The target, a CdiI immunity protein domain-containing protein from Curtobacterium: MNDSERRAVVAEIPHLRNLLGAVFNYDWDLDFEDAEAAYASVLDDLDPEARAVYLREAQVLERELTTEAEVQAFLNFVGSGLAPSVHLGVPLAEWPSSLTRRIGEST

The starting binder, a nanobody numbered sequentially along its chain: EVQLVESGGGLVQPGRSLTLSCAASGFTFSLTAMGWYRQAPGKQRELVAAILHRWTRYADSVKGRFTISRDNAKNSIYLQMNSLRPEDTALYYCAAMIEDPEMTTYWGQGTQVTVSS

Here is the predicted structure of the unmutated complex.
């Protein structure tokens, strides 16, 4: 996947981009106890329409990012401070499906 | 069309408080990251505070003094400014960060805050 292809993926996930790039900024861990707390600040208590938007976008990531290398390159591309293996204990290749599951478990 | 209308600015003495409001329309408010920016004379526009759902972020210079909040039922965000200082003097803008690959930001007209003896 090249940068043009990554930009196309970003265009399909405008709301998750805010989670990955703005909420998980370089200093995010100064404001949150852990990555789950950062997830909760955005993903918990969403109304059904908002949750459906985040879920659809996470499914785009699940479809487009299928390897560890693609996941890492994408997180770097959006400037995310999230390192899934370190911060969530989730292997990089499994991170997109783990995000989909986490959004689906929020109420 | 996107509309952002700020209010609540004014002239206040140092150490006092002020609340800014921004009423928004023309987009899906509950999904949109919103913020307050300010521009002082001779300076670049800078982020003061941002909010998305329960996530908030503040400029270091205002942490502990300013609080951003959001009311989705009123399509509004607020900025509570406490312990105001002369350096907080600026034109304050409401912003909606509506997403595309180039990060399109919509701005209000601004509301002036002046902190002076």
């Amino acid at each position: 996947m090249n940068d043009s292809e990554r930009r196309a993926v970003v265009a399909e996930i405008p709301h998750l981009r805010n989670l990955l790039g703005a909420v998980f900024n370089y200093d995010w861990d100064l404001d949150f106890e852990d990555a789950e707390a950062a997830y909760a600040s955005v993903l918990d208590d969403l109304d059904p329409e908002a949750r459906a938007v985040y879920l659809r976008e996470a499914q785009v990531l699940e479809r487009e990012l299928t390897t560890e290398a693609e996941v890492q390159a994408f997180l770097n591309f959006v400037g995310s401070g999230l390192a899934p293996s370190v911060h969530l204990g989730v292997p990089l290749a499994e991170w997109p499906s783990s995000l989909t599951r986490r959004i689906g478990e929020s109420t | 069309e996107v509309q952002l209308v700020e209010s609540g600015g004014g002239l206040v003495q140092p150490g006092r408080s002020l609340t800014l409001s921004c009423a928004a329309s023309g987009f899906t408010f509950s999904l949109t990251a919103m913020g307050w920016y300010r521009q002082a004379p001779g300076k670049q526009r800078e982020l003061v505070a941002a909010i998305l759902h329960r996530w908030t972020r503040y400029a270091d210079s205002v942490k502990g003094r300013f609080t951003i909040s959001r009311d989705n039922a009123k399509n509004s965000i607020y900025l509570q400014m406490n312990s105001l200082r002369p350096e907080d003097t600026a034109l304050y803008y409401c912003a909606a960060m509506i997403e595309d690959p180039e990060m399109t930001t919509y701005w209000g007209q601004g509301t002036q805050v002046t902190v002076s003896s």

The site is largely helical. It offers nonpolar target side chains such as Ala22, Val23, Val42 and Val53, polar ones such as Arg17 and Asn18, and an acidic loop bearing Asp44, Asp45 and Asp47. All structures and binding effects here are computed, not measured.

## Leu52→Tyr

Binder Leu52, in CDR2, rests against target Val42. Is the binder predicted to attach better after Leu52→Tyr?

No, about as before, so the starting design remains the current lead. Tyrosine keeps that contact, reaches target Asn18 and hydrogen-bonds to target Tyr54 and the His15 backbone. Binder His53 loses target Leu46, perhaps offsetting these gains.

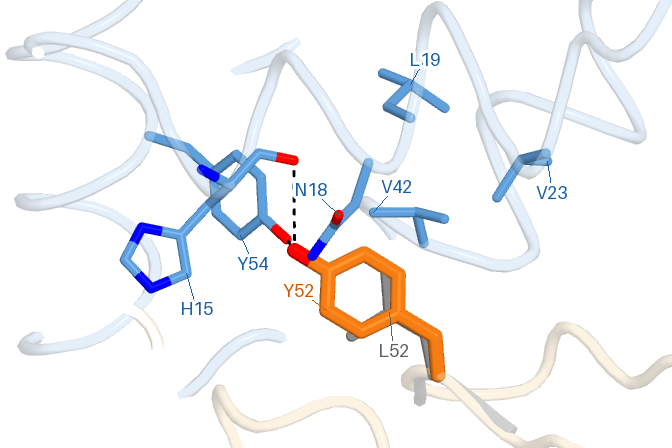
Leu52→Tyr, with the old side chain gray, the new one orange, and target residues including His15, Asn18, Val42 and Tyr54 blue. Each close-up shows one of several predicted models, with close polar atoms joined by dashes; the discussion ignores those that don't recur across predictions.

## Ser30→Glu and Met97→Asn

Neither binder Ser30 nor Met97 touches the target steadily. True or false: with Ser30→Glu and Met97→Asn, predicted binding falls below the current lead's.

False; it improves, and both replacements carry forward. Glu30 sits near like-charged target Asp47, and Asn97 makes no steady contact. A new salt bridge from binder Asp100 to target Arg17 suggests that CDR3 settles differently, but neither replacement can be credited alone.

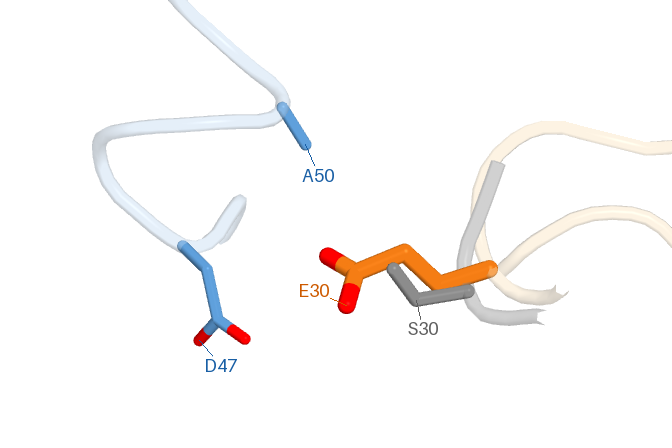
Ser30→Glu beside target Asp47 and Ala50.

## Glu99→Tyr

Binder Glu99, in CDR3, now lies against target Ala22. Does Glu99→Tyr damage modelled binding?

It doesn't; binding improves, and this variant becomes the current lead. Tyrosine also covers Ala22, whose methyl group probably suits a ring better than a charge. Binder Glu30 gains target Ala50 and a hydrogen bond to the Asp47 backbone, while binder Asp100 loses its salt bridge.

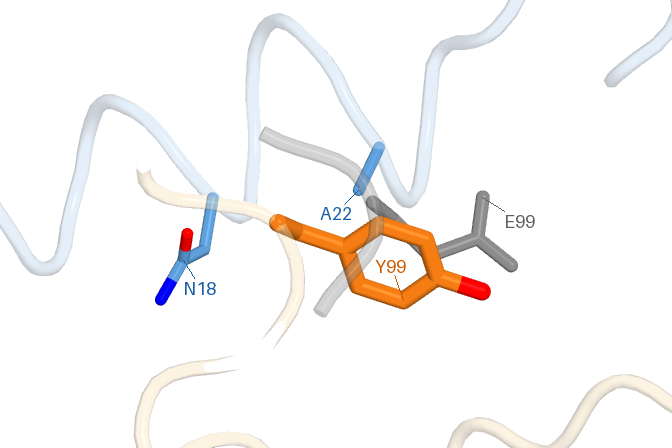
Glu99→Tyr near target Asn18 and Ala22.

## Leu31→Lys and Trp55→His

Binder Leu31 nestles among target His15, Ala50, Val53 and Tyr54, while binder Trp55 covers target Ala22, Val23 and Phe32. Do Leu31→Lys and Trp55→His improve predicted attachment?

No, it is far weaker, and the binder cannot be placed reliably. Putting a charge in one largely nonpolar patch and a smaller, polar ring on another plausibly disrupts both, though their effects cannot be separated.

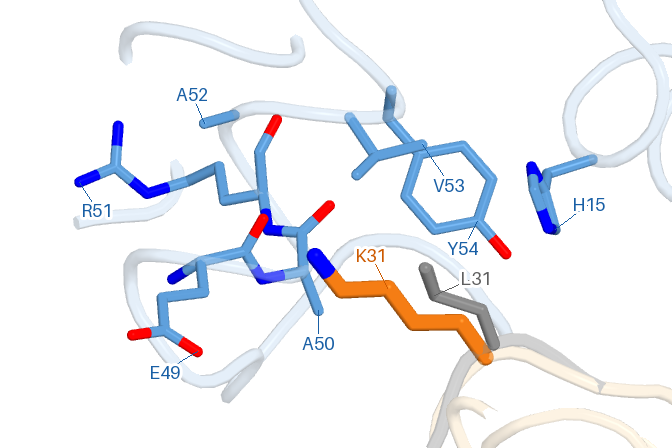
Leu31→Lys laid onto the earlier design's pose, near target His15, Ala50, Val53 and Tyr54.

## Arg54→Asp and Glu102→Met

Binder Arg54 forms a salt bridge with target Asp45 and a backbone hydrogen bond with Ser41; binder Glu102 grazes target Arg7 and Ala11. True or false: Arg54→Asp with Glu102→Met weakens computed binding.

True. The backbone bond survives and Met102 meets target Val10 and Arg17, but binder Leu52 loses target Val42. Asp54 also faces the negative Asp45, making repulsion a likely contributor.

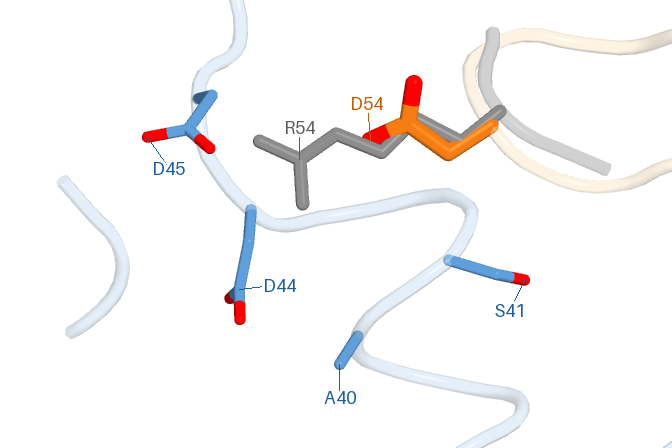
Arg54→Asp beside target Ser41, Asp44 and Asp45.

## His53→Arg and Met103→Pro

Binder His53 touches target Val42 and Leu46 and hydrogen-bonds to Tyr54; binder Met103 brushes target Pro14. Assess whether His53→Arg with Met103→Pro damages binding.

It doesn't; predicted binding is stable. Arginine keeps the packing and bonds instead to the target backbone at Val42, Asp44 and Asp45, while proline has no steady partner. Binder Glu30 loses contacts, so gains and losses may cancel.

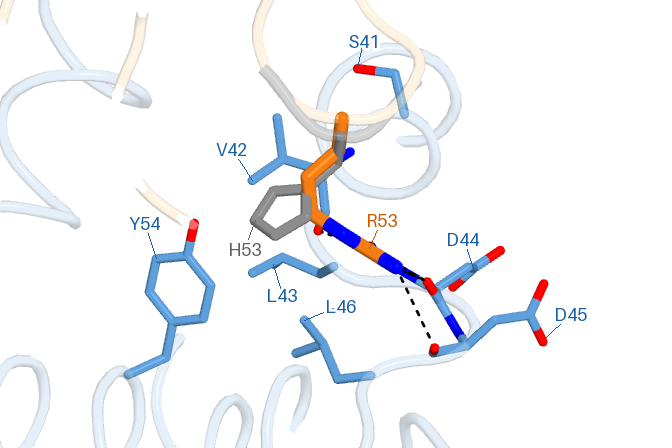
His53→Arg among target Val42, Asp44, Asp45, Leu46 and Tyr54.

## Leu31→Tyr

Binder Leu31, in CDR1, contacts target His15, Ala50, Val53 and Tyr54. Is attachment expected to improve after Leu31→Tyr?

No, it weakens. Of those partners tyrosine retains only Ala50, which binder Glu30 loses. The ring is probably too bulky to sit where leucine fits.

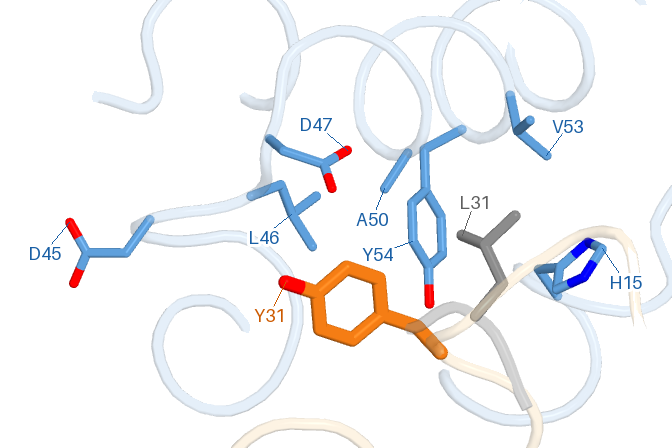
Leu31→Tyr near target His15, Ala50, Val53 and Tyr54.

## Arg54→Glu and Tyr99→Trp

Binder Arg54 pairs with target Asp45, and binder Tyr99 covers target Ala22. True or false: with Arg54→Glu and Tyr99→Trp, modelled binding falls short of the current lead's.

True. Trp99 still covers Ala22 and Glu54 holds target Ser41, but the salt bridge goes and binder Leu52 loses target Val42. An acid near the acidic loop is again suspect, although tryptophan may contribute.

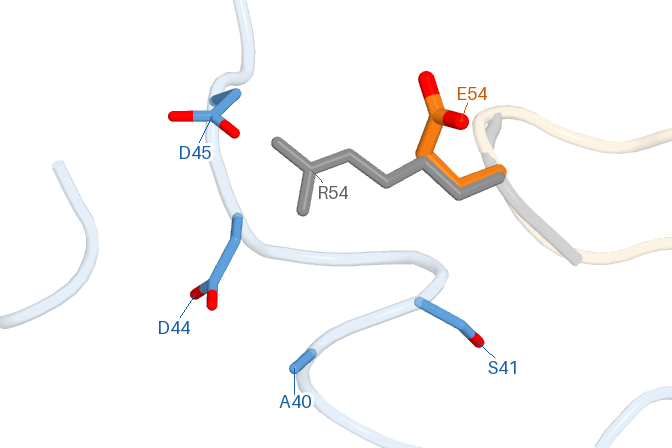
Arg54→Glu beside target Ser41, Asp44 and Asp45.

## Arg54→Asn

Binder Arg54 engages both target Ser41 and Asp45. Does Arg54→Asn harm predicted binding?

It doesn't; binding holds steady. Asparagine gives up the salt bridge but keeps the packing and backbone bond with Ser41. The bridge thus seems dispensable, suggesting that the acidic variants suffer from their negative charge or their accompanying replacements.

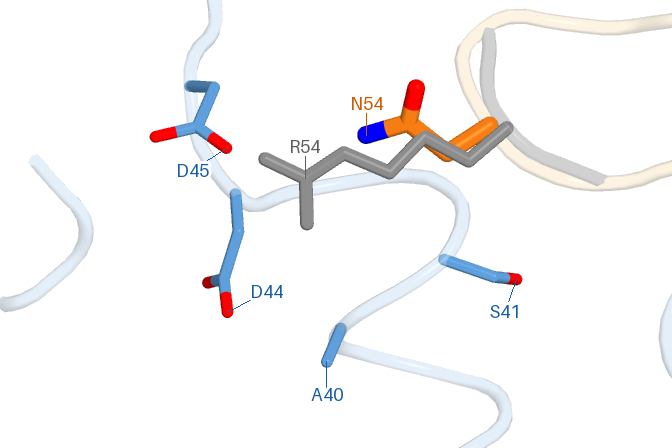
Arg54→Asn beside target Ser41 and Asp45.

## Asp100→Ile

Binder Asp100 only skims target Pro14 and Asn18. Does Asp100→Ile strengthen computed attachment?

No, it stays about the same. Isoleucine lies against target Pro14, Arg17 and Asn18, and binder Glu102 gains a salt bridge to Arg17. These additions may be too exposed to water to matter much.

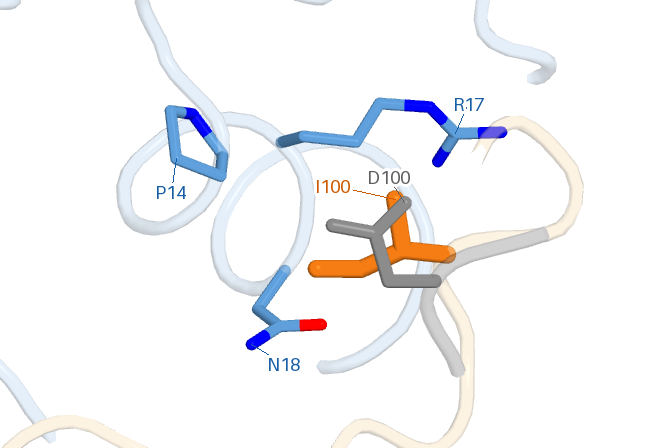
Asp100→Ile near target Pro14, Arg17 and Asn18.

## His53→Ala and Trp55→Phe

Binder His53 contacts target Val42, Leu46 and Tyr54; binder Trp55 spans target Ala22, Val23 and Phe32. True or false: His53→Ala with Trp55→Phe weakens binding.

False; the variant is predicted to bind about as well. Alanine keeps only Val42, while phenylalanine keeps Val23 and Phe32. The histidine's hydrogen bond appears optional, and a smaller nonpolar ring seems sufficient here.

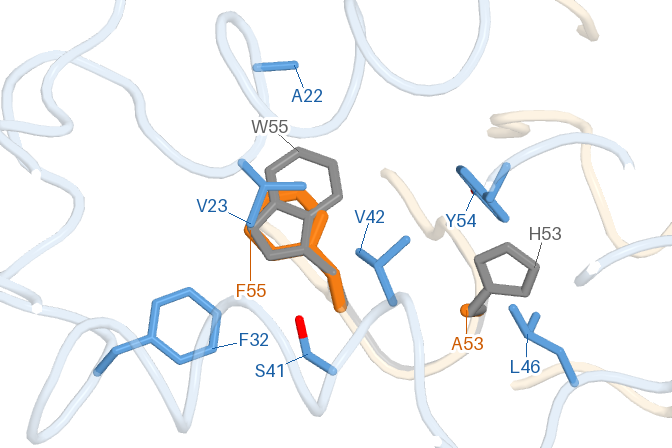
Trp55→Phe and His53→Ala with target Val23, Phe32, Val42 and Leu46.

## Ala33→Leu and Arg57→Leu

Binder Ala33 scarcely reaches target Asn18, and binder Arg57 grazes target Asn25. Assess whether Ala33→Leu with Arg57→Leu damages binding.

It doesn't; predicted binding improves greatly, making this the current lead. Leu33 presses against Asn18, while Leu57 has no steady contact. Binder Tyr99 gains target Arg17 and Gly21, and binder Asp100 also meets Arg17. Leu33 may fill a gap and help seat CDR3, but removing the arginine could matter too.

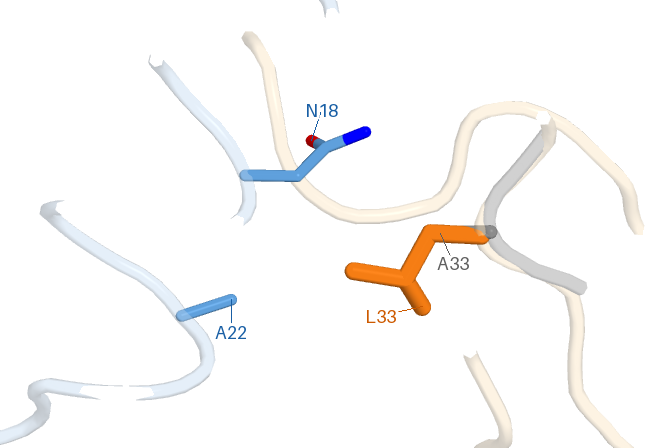
Ala33→Leu near target Asn18 and Ala22.

## Arg54→Lys

Binder Arg54 still holds target Ser41 and Asp45. Is the binder expected to attach better after Arg54→Lys?

No, about as before. Lysine reproduces the packing, backbone bond and salt bridge, as one might expect of another long, positive side chain.

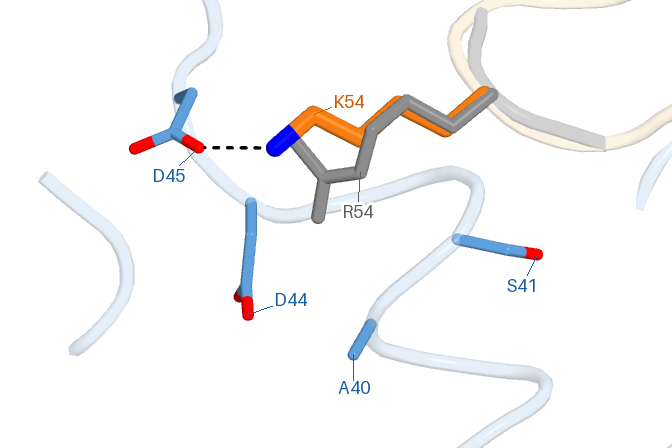
Arg54→Lys beside target Ser41 and Asp45.

## Leu52→Glu and Tyr99→Asn

Binder Leu52 touches target Val42, and binder Tyr99 lies across target Arg17, Gly21 and Ala22. True or false: Leu52→Glu with Tyr99→Asn lowers predicted binding.

True, and severely; no dependable bound arrangement emerges. Glutamate would put a charge against valine, and asparagine lacks tyrosine's broad face. Either or both could be responsible.

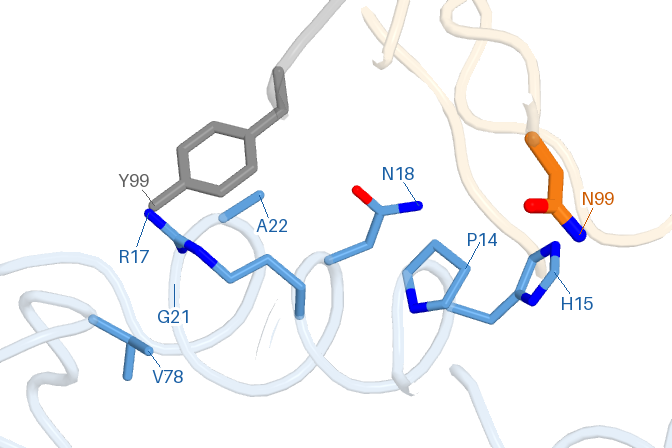
Tyr99→Asn laid onto the earlier design's pose, near target Arg17, Gly21 and Ala22.

## Asp100→Asn

Binder Asp100 now leans on target Arg17. Does Asp100→Asn damage modelled binding?

It doesn't; binding is stable. Asparagine hydrogen-bonds to target Asn18 and the Pro14 backbone, but binder Tyr99 loses target Arg17 and Gly21. The trade appears even, and the current lead stays.

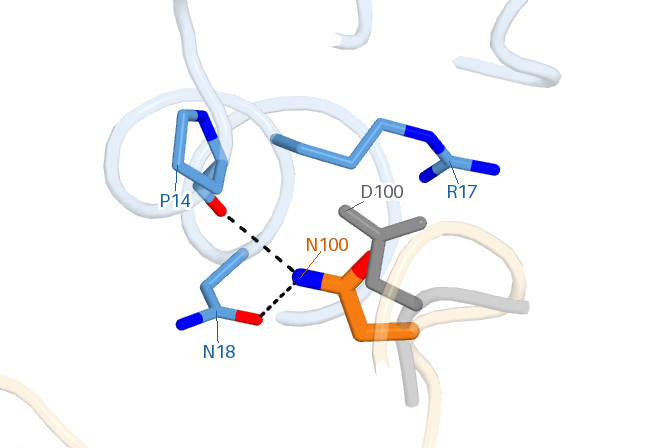
Asp100→Asn near target Pro14, Arg17 and Asn18.

## His53→Ile and Trp55→Tyr

Binder His53 rests on target Val42 and Leu46, and binder Trp55 on target Ala22, Val23 and Phe32. Do His53→Ile and Trp55→Tyr improve predicted attachment?

No, it is far weaker. Isoleucine keeps histidine's partners, while tyrosine trades Ala22 for a hydrogen bond to target Asn25. Binder Glu30 and Tyr99 also lose some packing. Since alanine and phenylalanine are tolerated in an earlier variant, isoleucine's branching or tyrosine's hydroxyl may be unwelcome, but the contacts do not explain so large a drop.

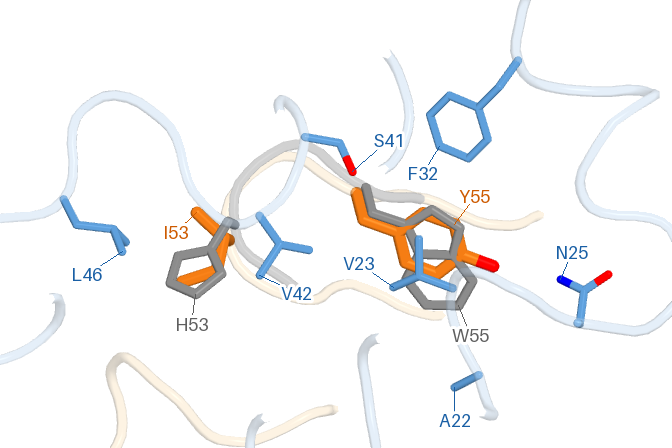
Trp55→Tyr and His53→Ile with target Val23, Asn25, Phe32, Val42 and Leu46.

## The design and its target

The best design, predicted to bind far better than the start, carries Ser30→Glu, Ala33→Leu, Arg57→Leu, Met97→Asn and Glu99→Tyr: EVQLVESGGGLVQPGRSLTLSCAASGFTFELTLMGWYRQAPGKQRELVAAILHRWTLYADSVKGRFTISRDNAKNSIYLQMNSLRPEDTALYYCAANIYDPEMTTYWGQGTQVTVSS

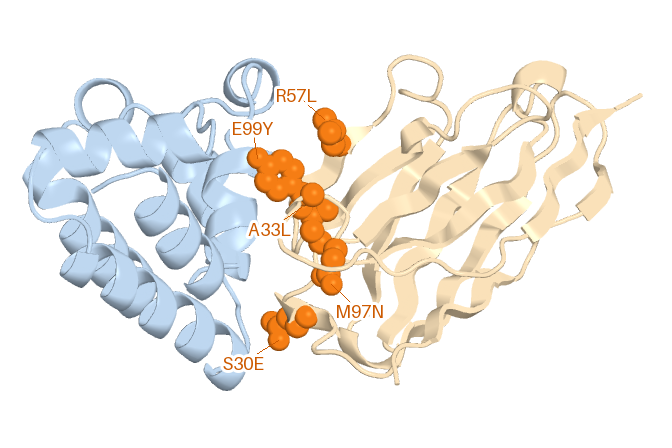
The final complex, with the target pale blue, the binder pale orange and side chains that differ from the start as orange spheres.

The predictions favor well-fitted nonpolar and aromatic binder side chains: Leu31 against target Ala50 and Val53, leucine or tyrosine at 52 against target Val42, tryptophan at 55 (or phenylalanine, tested with Ala53) over target Val23 and Phe32, and Tyr99 across target Gly21 and Ala22. They also favor binder Leu33 with Leu57, and Glu30 with Asn97, each tested only as a pair. Binder position 54 bonds to target Ser41 through its backbone and accepts arginine, lysine or asparagine, while extra contacts from positions 53 and 100 bring no clear gain.

They disfavor tyrosine at binder position 31 and the Ile53 and Tyr55 combination. On the evidence of paired replacements, they also argue against charges at 31 or 52, acids at 54, and smaller polar side chains at 55 or 99.